Designing a minibinder against a bacterial ribosomal protein S18 acetylase RimI-like enzyme

Target sequence: METLRELLIEDYEQCMELWGNTEGMALSDADSKESIYRYLVRNPGMSFVATEGDRVIGTILCGHDGRRGYIYHVAVDTAYRGRAIGQKLAKAGLDKLREEGIAKCHIMVIEENEIGNYFWAKSGWSRRDGILLYSSNT

Starting binder sequence: GKSEYESSHIRLGIDYMYNLYYTIKERGDMKVDEEELKEVKEAIALLKKNIDNPYYRGDFEELISLLEEILAAQ

Structure prediction before any mutation:
């Protein structure tokens, strides 16, 4: 019923609607239309939407820096839950990274989010302990 | 701060758990192997531990009921 296809900048408004309605989604200036366009140009064919007809019901942003892959904004419309859309999107991203010669991909998950961590573990991802993420504004 | 690292991954877990139920239900007899039984019990435990979530309590209650149906069929 749903179809996975490349996320295109024309999907931006629907993606932003889904992201904005998703509790706990971290949105920033990196999610402006111009920033998303730049991301898609930098990482062509690596990001996906799940659609039912013309409706976007799931997203994944996927890219790499030549060494490791990174995934952001994996989102699923709750009205379409139970179809494994999250896992299908994650697989699509990993397959594209493999095609690009990138052997490892990272996702950041809040440690105390037990249900979210359950999803990634059951999807075959390995938790990495003992590493701190440090950030600085540029 | 905290919002920079928060995510919607709870919805992904809910999606997975519903799919786990529907996949097992579609088999007709609801029978599962030892690994699947462990997975169903783990999901129920996580849902119960997190039941006070104000946004997803309804989904958690429904999922617990559905997954316990699988346990009862063993």
């Amino acid at each position: 019923m749903e179809t996975l296809r490349e996320l295109l900048i024309e999907d931006y408004e629907q993606c932003m609607e889904l992201w904005g309605n998703t509790e706990g989604m971290a949105l920033s200036d990196a999610d402006s239309k111009e920033s998303i366009y730049r991301y898609l140009v930098r990482n062509p064919g690596m990001s996906f939407v799940a659609t039912e007809g013309d409706r976007v019901i799931g997203t994944i942003l996927c890219g790499h820096d030549g060494r490791r892959g990174y995934i952001y904004h994996v989102a699923v419309d709750t009205a379409y839950r139970g179809r494994a859309i999250g896992q299908k999107l994650a697989k699509a991203g990993l397959d594209k990274l493999r095609e690009e010669g990138i052997a490892k991909c990272h996702i950041m998950v809040i440690e105390e989010n037990e249900i979210g961590n359950y999803f990634w573990a059951k999807s075959g991802w390995s938790r990495r302990d003992g590493i701190l993420l440090y950030s600085s504004n540029t | 701060g905290k919002s920079e690292y928060e995510s919607s991954h709870i919805r992904l877990g809910i999606d997975y758990m519903y799919n786990l139920y529907y996949t097992i239900k579609e088999r007709g007899d609801m029978k599962v192997d030892e690994e699947e039984l462990k997975e169903v019990k783990e999901a129920i435990a996580l849902l119960k531990k997190n039941i006070d979530n104000p946004y997803y309590r309804g989904d958690f209650e429904e999922l617990i009921s559905l997954l316990e149906e699988i346990l009862a069929a063993q």

All structures and binding outcomes here were predicted from modelled complexes, not measured.

1. Changing binder leucine 20 to phenylalanine gave predicted affinity similar to that of the incumbent, the best design so far and here the starting sequence. Leu20, in helix 1, only grazed target Tyr118, and the larger ring found no lasting contact. The change was dropped.

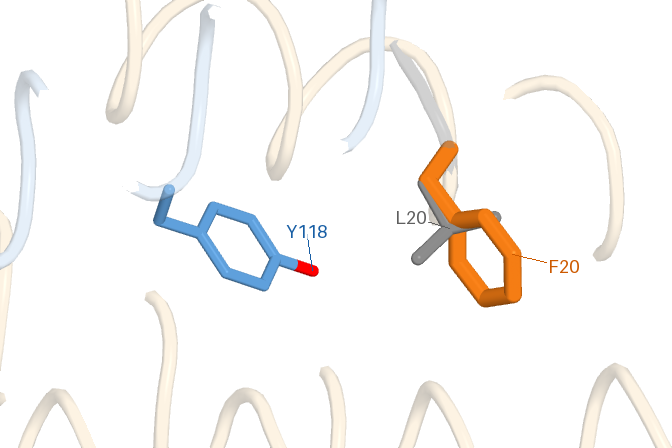
Leucine 20 to phenylalanine near target Tyr118, with the old side chain gray, the new one orange and target residues blue. Dashes in these pictures mark polar contacts in a single prediction; the text counts only contacts that most of the models share.

2. In the model, binder asparagine 50 to arginine lowered affinity. In helix 2, a hydrogen bond to target Glu114 became a salt bridge, joined by a bond to the target's Glu112 backbone. However, binder Arg11 lost contacts with target Asn21, Thr22 and Glu23, which may have outweighed the local gain. The incumbent stayed.

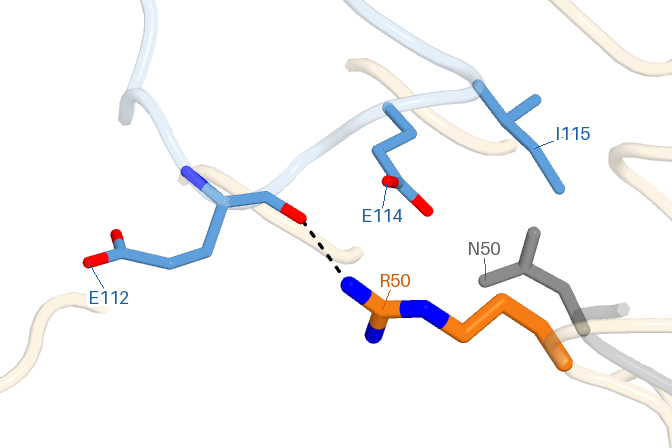
Asparagine 50 to arginine, with target Glu112, Glu114 and Ile115.

3. With binder tyrosine 16 changed to phenylalanine, predicted binding held steady. Either ring at this helix 1 position lay against target Gln87, Tyr118 and Lys122, suggesting that the hydroxyl contributed little. Tyrosine was retained.

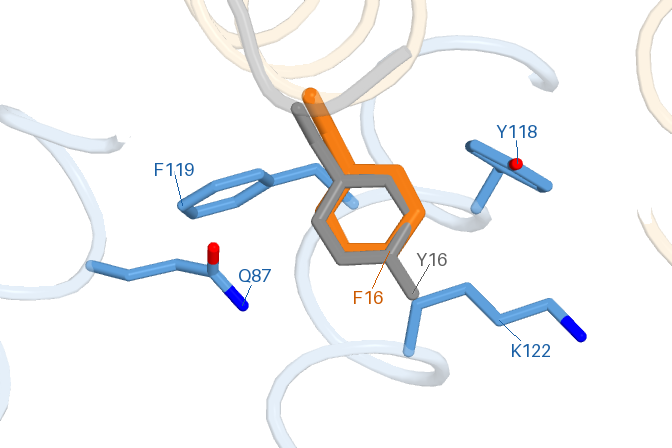
Tyrosine 16 to phenylalanine, with target Gln87, Tyr118, Phe119 and Lys122.

4. The binder took two changes, glutamate 6 to aspartate and aspartate 15 to glutamate, and stronger predicted binding followed. Loop residue 6 stopped touching target Ile110 and hydrogen-bonded through its backbone to target Asn113. In helix 1, the longer Glu15 kept hydrogen bonds to the target backbone at Ala84, Ile85 and Gly86, lost those at Gly82 and Arg83, and added packing against Ile85. Backbone amides are good partners for a carboxylate. Binder Ser7 also gained bonds to target Glu23. Neither change could be credited alone, and both entered the new incumbent.

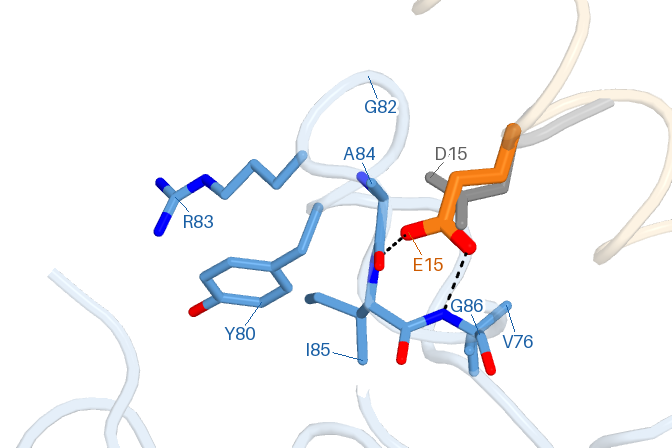
Aspartate 15 to glutamate, with target Gly82 through Gly86.

5. The design combining binder isoleucine 10 to leucine, leucine 12 to arginine and glutamate 39 to tryptophan was predicted to bind far worse. No reliable placement emerged, so its contacts were unknown. Binder Ile10 had touched target Asn113 and Ile115, and binder Glu39, in helix 2, target Lys122. Binder Leu12, in helix 1, had nestled among target Val74, Val76, Phe119 and Trp120. Putting a charge in that hydrophobic pocket was a plausible cause, though not isolated. All three were discarded.

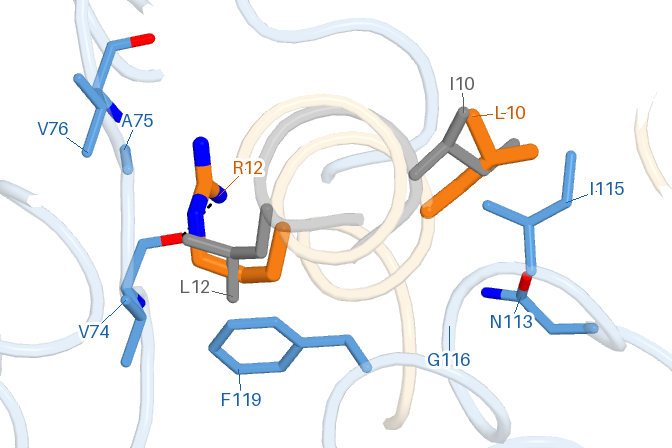
Leucine 12 to arginine and isoleucine 10 to leucine, with target Val74, Val76, Ile115 and Phe119.

6. Once binder histidine 9 to glutamine, leucine 12 to glutamine and glutamate 42 to valine were in the sequence, computed affinity was far lower. The complex could not be modelled with confidence. Binder His9, in helix 1, had hydrogen-bonded to target Trp120, and binder Glu42, in helix 2, had paired with target Lys122. Valine cannot form that salt bridge, and polar Gln12 probably suited the hydrophobic pocket poorly, but the effects were inseparable. The incumbent stayed.

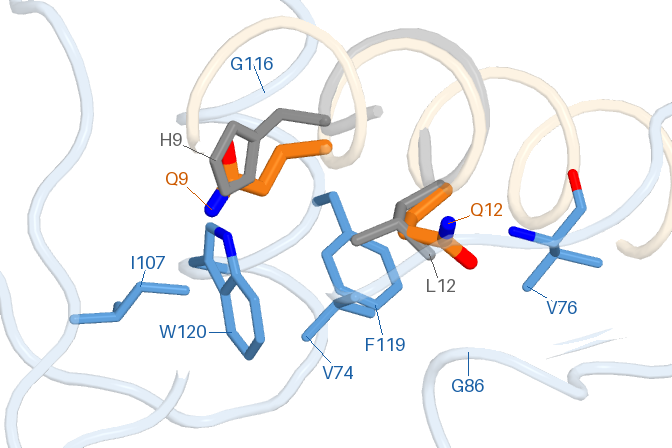
Histidine 9 and leucine 12 each to glutamine, with target Val74, Ile107, Phe119 and Trp120.

7. Binder leucine 12 to alanine with lysine 49 to valine gave lower predicted affinity than the incumbent. Within the target pocket, the small alanine reached only Phe119. In helix 2, binder Val49 hardly met target Glu114, with which lysine had formed a salt bridge. Either loss could have mattered, and neither change was kept.

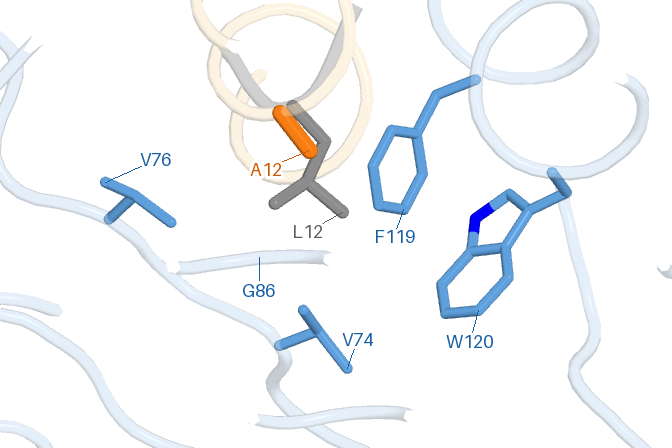
Leucine 12 to alanine, with target Val74, Val76, Phe119 and Trp120.

8. According to the model, binder asparagine 50 to tyrosine reduced affinity. Tyrosine preserved the hydrogen bond to target Glu114 and the packing against Ile115. Elsewhere, binder Arg11 lost bonds to target Thr22 and Val76, and binder Leu12 lost touch with that same valine. As with arginine, extra bulk at position 50 may have shifted helix 1. Asparagine remained.

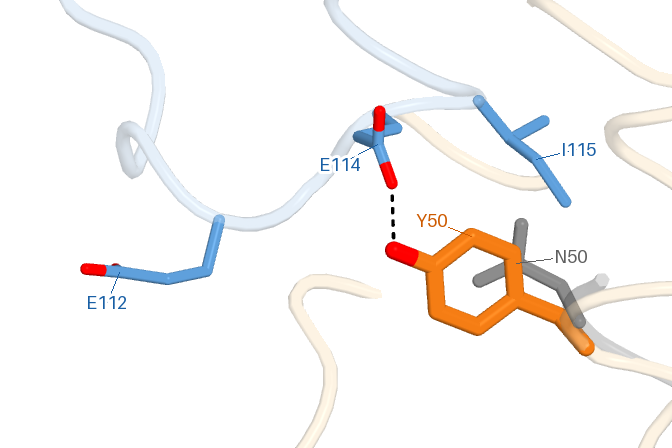
Asparagine 50 to tyrosine, with target Glu112, Glu114 and Ile115.

9. With binder tyrosine 16 to valine and leucine 47 to lysine, predicted binding deteriorated sharply. No trustworthy arrangement was found. Valine was probably too short to replace a ring spanning target Gln87, Tyr118, Phe119 and Lys122. Binder Leu47 had only brushed target Ile115, but a charge there might have disturbed helix 2. Both changes were dropped.

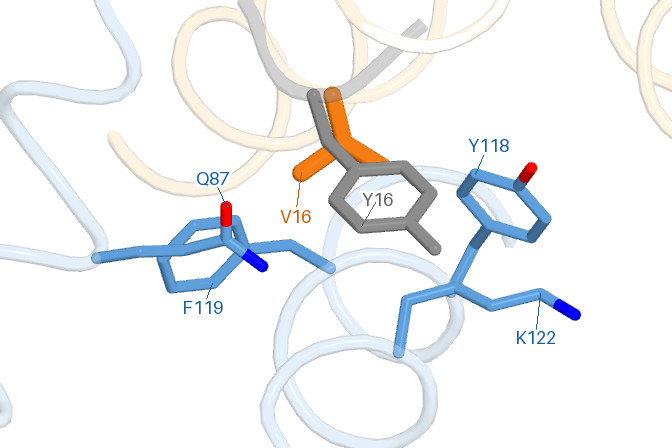
Tyrosine 16 to valine, with target Gln87, Tyr118, Phe119 and Lys122.

10. The binder received histidine 9 to valine and lysine 49 to tyrosine, and a large predicted impairment followed. Its position on the target was uncertain. Histidine had fitted against target Ile107, Val109, Gly116 and Trp120, with a hydrogen bond that valine's side chain cannot make, while tyrosine removed the charge facing target Glu114. Either could have been responsible, and the incumbent stood.

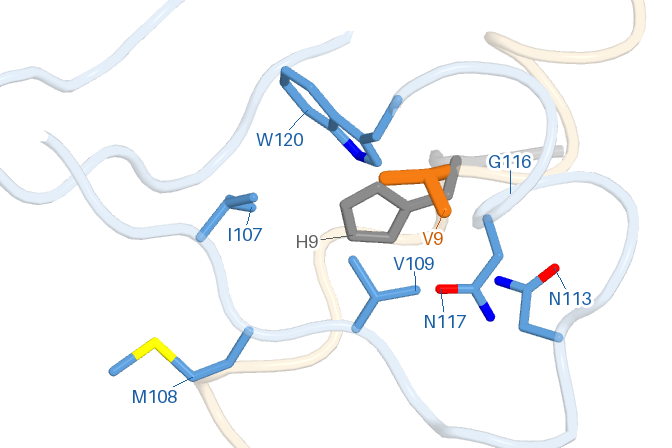
Histidine 9 to valine, with target Ile107, Val109, Gly116 and Trp120.

11. The design carrying binder aspartate 6 to asparagine, serine 7 to asparagine and tyrosine 18 to phenylalanine was impaired in predicted binding. Residue 6 lost its bond to target Asn113. At the start of helix 1, binder Asn7 rested against target Gly24 without serine's hydrogen bonds to Glu23. Binder Phe18 still touched target Arg81, so the lost bonds seemed the likelier cause. None was carried forward.

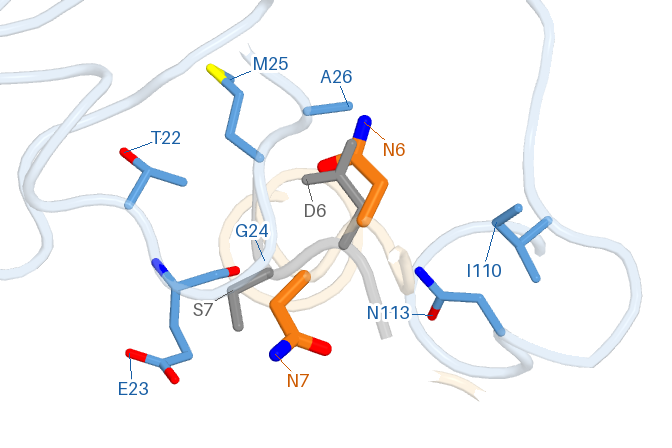
Serine 7 and aspartate 6 each to asparagine, with target Glu23, Gly24 and Asn113.

12. Once binder glutamate 39 to aspartate was in place, expected affinity was higher. Glutamate had simply leaned on target Lys122. Aspartate added a salt bridge to it and hydrogen-bonded to target Tyr118 through both side chain and backbone. The shorter side chain apparently positioned the same charge better, and this design became the incumbent.

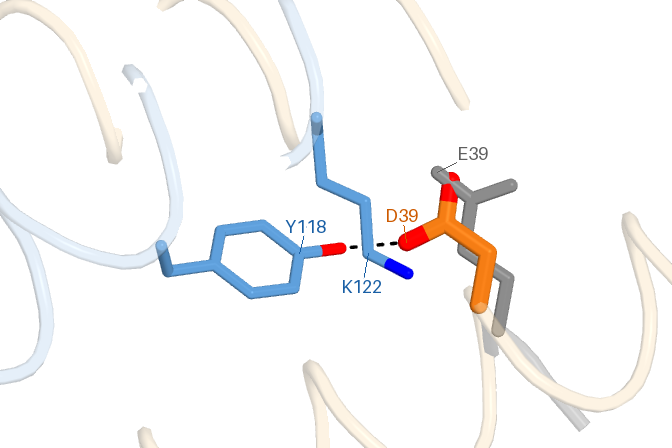
Glutamate 39 to aspartate, with target Tyr118 and Lys122.

13. Binder arginine 11 to serine gave predicted affinity similar to the incumbent's. From helix 1, arginine had hydrogen-bonded to target Asn21, Thr22 and Val76 and paired with Glu23, whereas serine scarcely reached Val76. Those polar contacts seemed worth little overall, perhaps because forming them meant giving up bonds to water. The change was not kept.

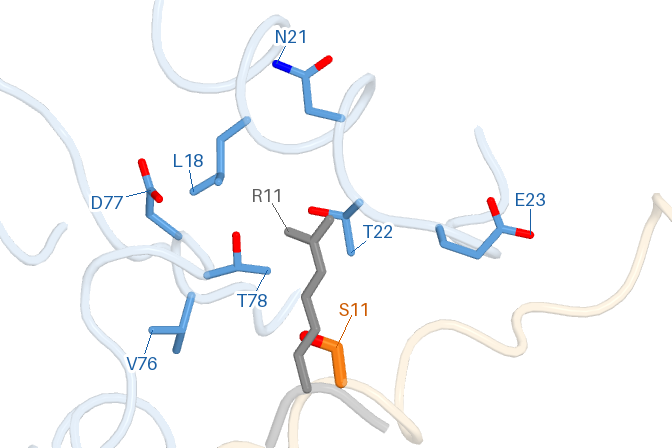
Arginine 11 to serine, with target Asn21, Thr22, Glu23 and Val76.

14. In the model, binder isoleucine 10 to methionine with tyrosine 16 to alanine greatly lowered affinity. Methionine preserved the helix 1 contact with target Ile115, but alanine kept only target Tyr118, losing Gln87, Phe119 and Lys122. Binder Asp39 also lost a bond to target Tyr118. The missing ring was the likelier cause, although untested alone. The incumbent stayed.

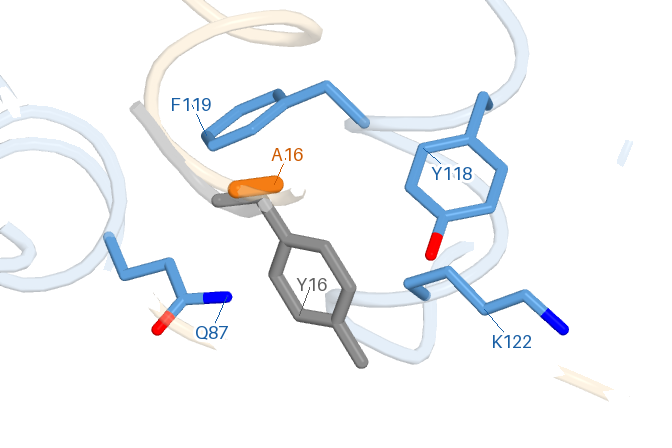
Tyrosine 16 to alanine, with target Gln87, Tyr118, Phe119 and Lys122.

15. With binder tyrosine 5 to phenylalanine, histidine 9 to glutamine and arginine 11 to glutamate, predicted binding improved. Loop residue Phe5 settled against target Ile110. Binder Gln9 stayed beside target Trp120 but hydrogen-bonded to the Met108 backbone instead. Binder Glu11, reversed in charge, paired with target Arg81 rather than Glu23, and binder Ser7 and Ser8 bonded backbone to backbone with target Gly24. All three changes entered the incumbent, sharing the credit. Gln9's presence suggested that design 6 had suffered mainly from its other changes.

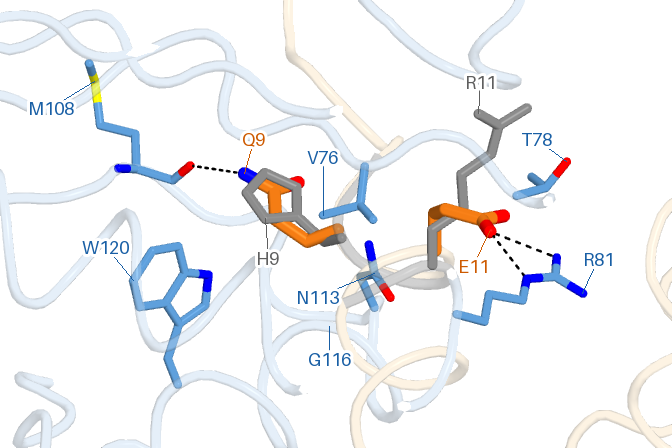
Histidine 9 to glutamine and arginine 11 to glutamate, with target Thr78, Arg81, Met108 and Trp120.

16. The binder took serine 7 to asparagine and tyrosine 16 to lysine, and weaker predicted binding followed. Asparagine added contacts with target Ile110 and Asn113, and lysine reached the same target residues as the ring had. However, binder Glu15 and Asp39 lost hydrogen bonds to target Ala84 and Tyr118, respectively. A flexible chain may have supported this region less well than a ring. Both changes were dropped.

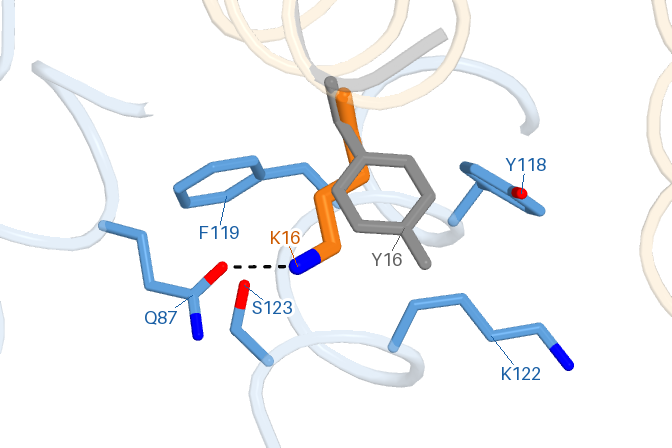
Tyrosine 16 to lysine, with target Gln87, Tyr118, Phe119 and Lys122.

17. The design with binder glycine 1 to serine was essentially unchanged in predicted binding. Neither residue, at the tip of the opening loop, held a lasting contact with the target. Glycine remained.

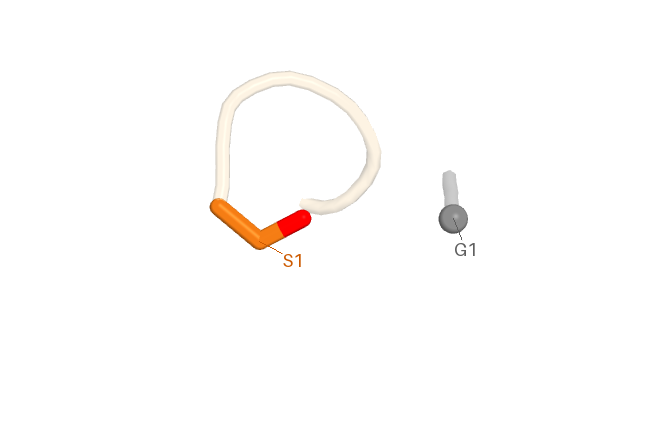
Glycine 1 to serine, with the old binder overlaid on the new pose and no target residue close enough to draw.

18. Once binder glycine 58 to lysine was introduced, computed affinity was about the same. This helix 3 position made no persistent target contact before or after, and the incumbent stood.

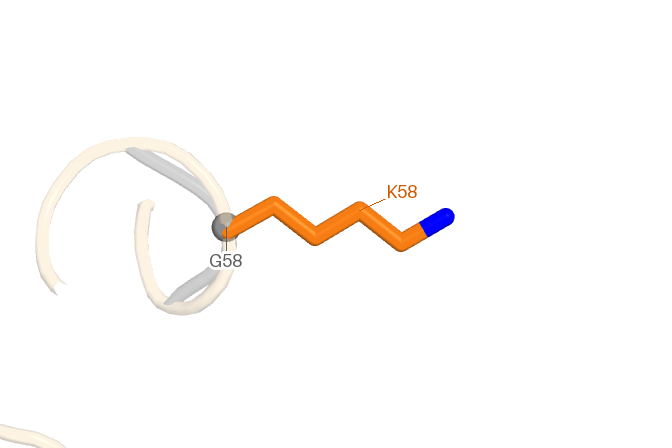
Glycine 58 to lysine, with no target residue close enough to draw.

Design 15 was the best overall, with a confidently modelled interface and far better predicted binding than the start. It carried tyrosine 5 to phenylalanine, glutamate 6 to aspartate, histidine 9 to glutamine, arginine 11 to glutamate, aspartate 15 to glutamate and glutamate 39 to aspartate.

Final binder sequence: GKSEFDSSQIELGIEYMYNLYYTIKERGDMKVDEEELKDVKEAIALLKKNIDNPYYRGDFEELISLLEEILAAQ

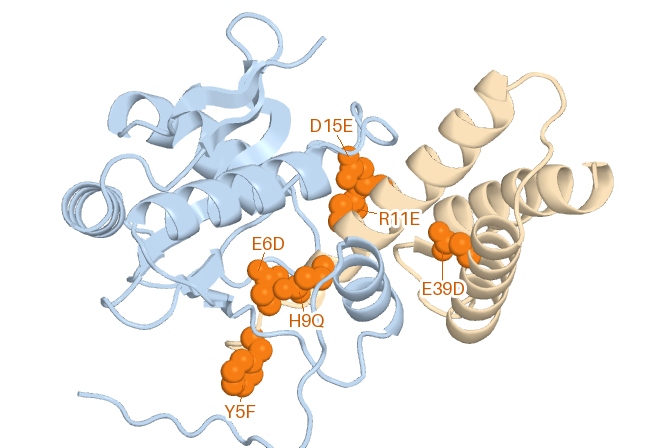
The final complex, with the target pale blue, the binder pale orange and side chains differing from the start as orange spheres.

The predictions favored an interface carried by binder helix 1: a sizeable hydrophobic residue at 12 against target Val74 and Phe119, an aromatic ring at 16 against target Tyr118 and its neighbors, a carboxylate at 15 for the target backbone from Ala84 to Gly86, and a hydrogen-bonding side chain at 9 beside target Trp120. Binder Phe5, Asp6, Gln9, Glu11 and Glu15 were favored in combinations, leaving their separate worth unknown. In helix 2, the models preferred aspartate at 39 facing target Tyr118 and Lys122, the only gain isolated to one change, and retained binder Glu42 and Lys49 opposite target Lys122 and Glu114. They disfavored bulky replacements for binder Asn50 and, in combined changes, small or polar residues at 12, loss of the ring at 16, valine at 9 and asparagine at 7.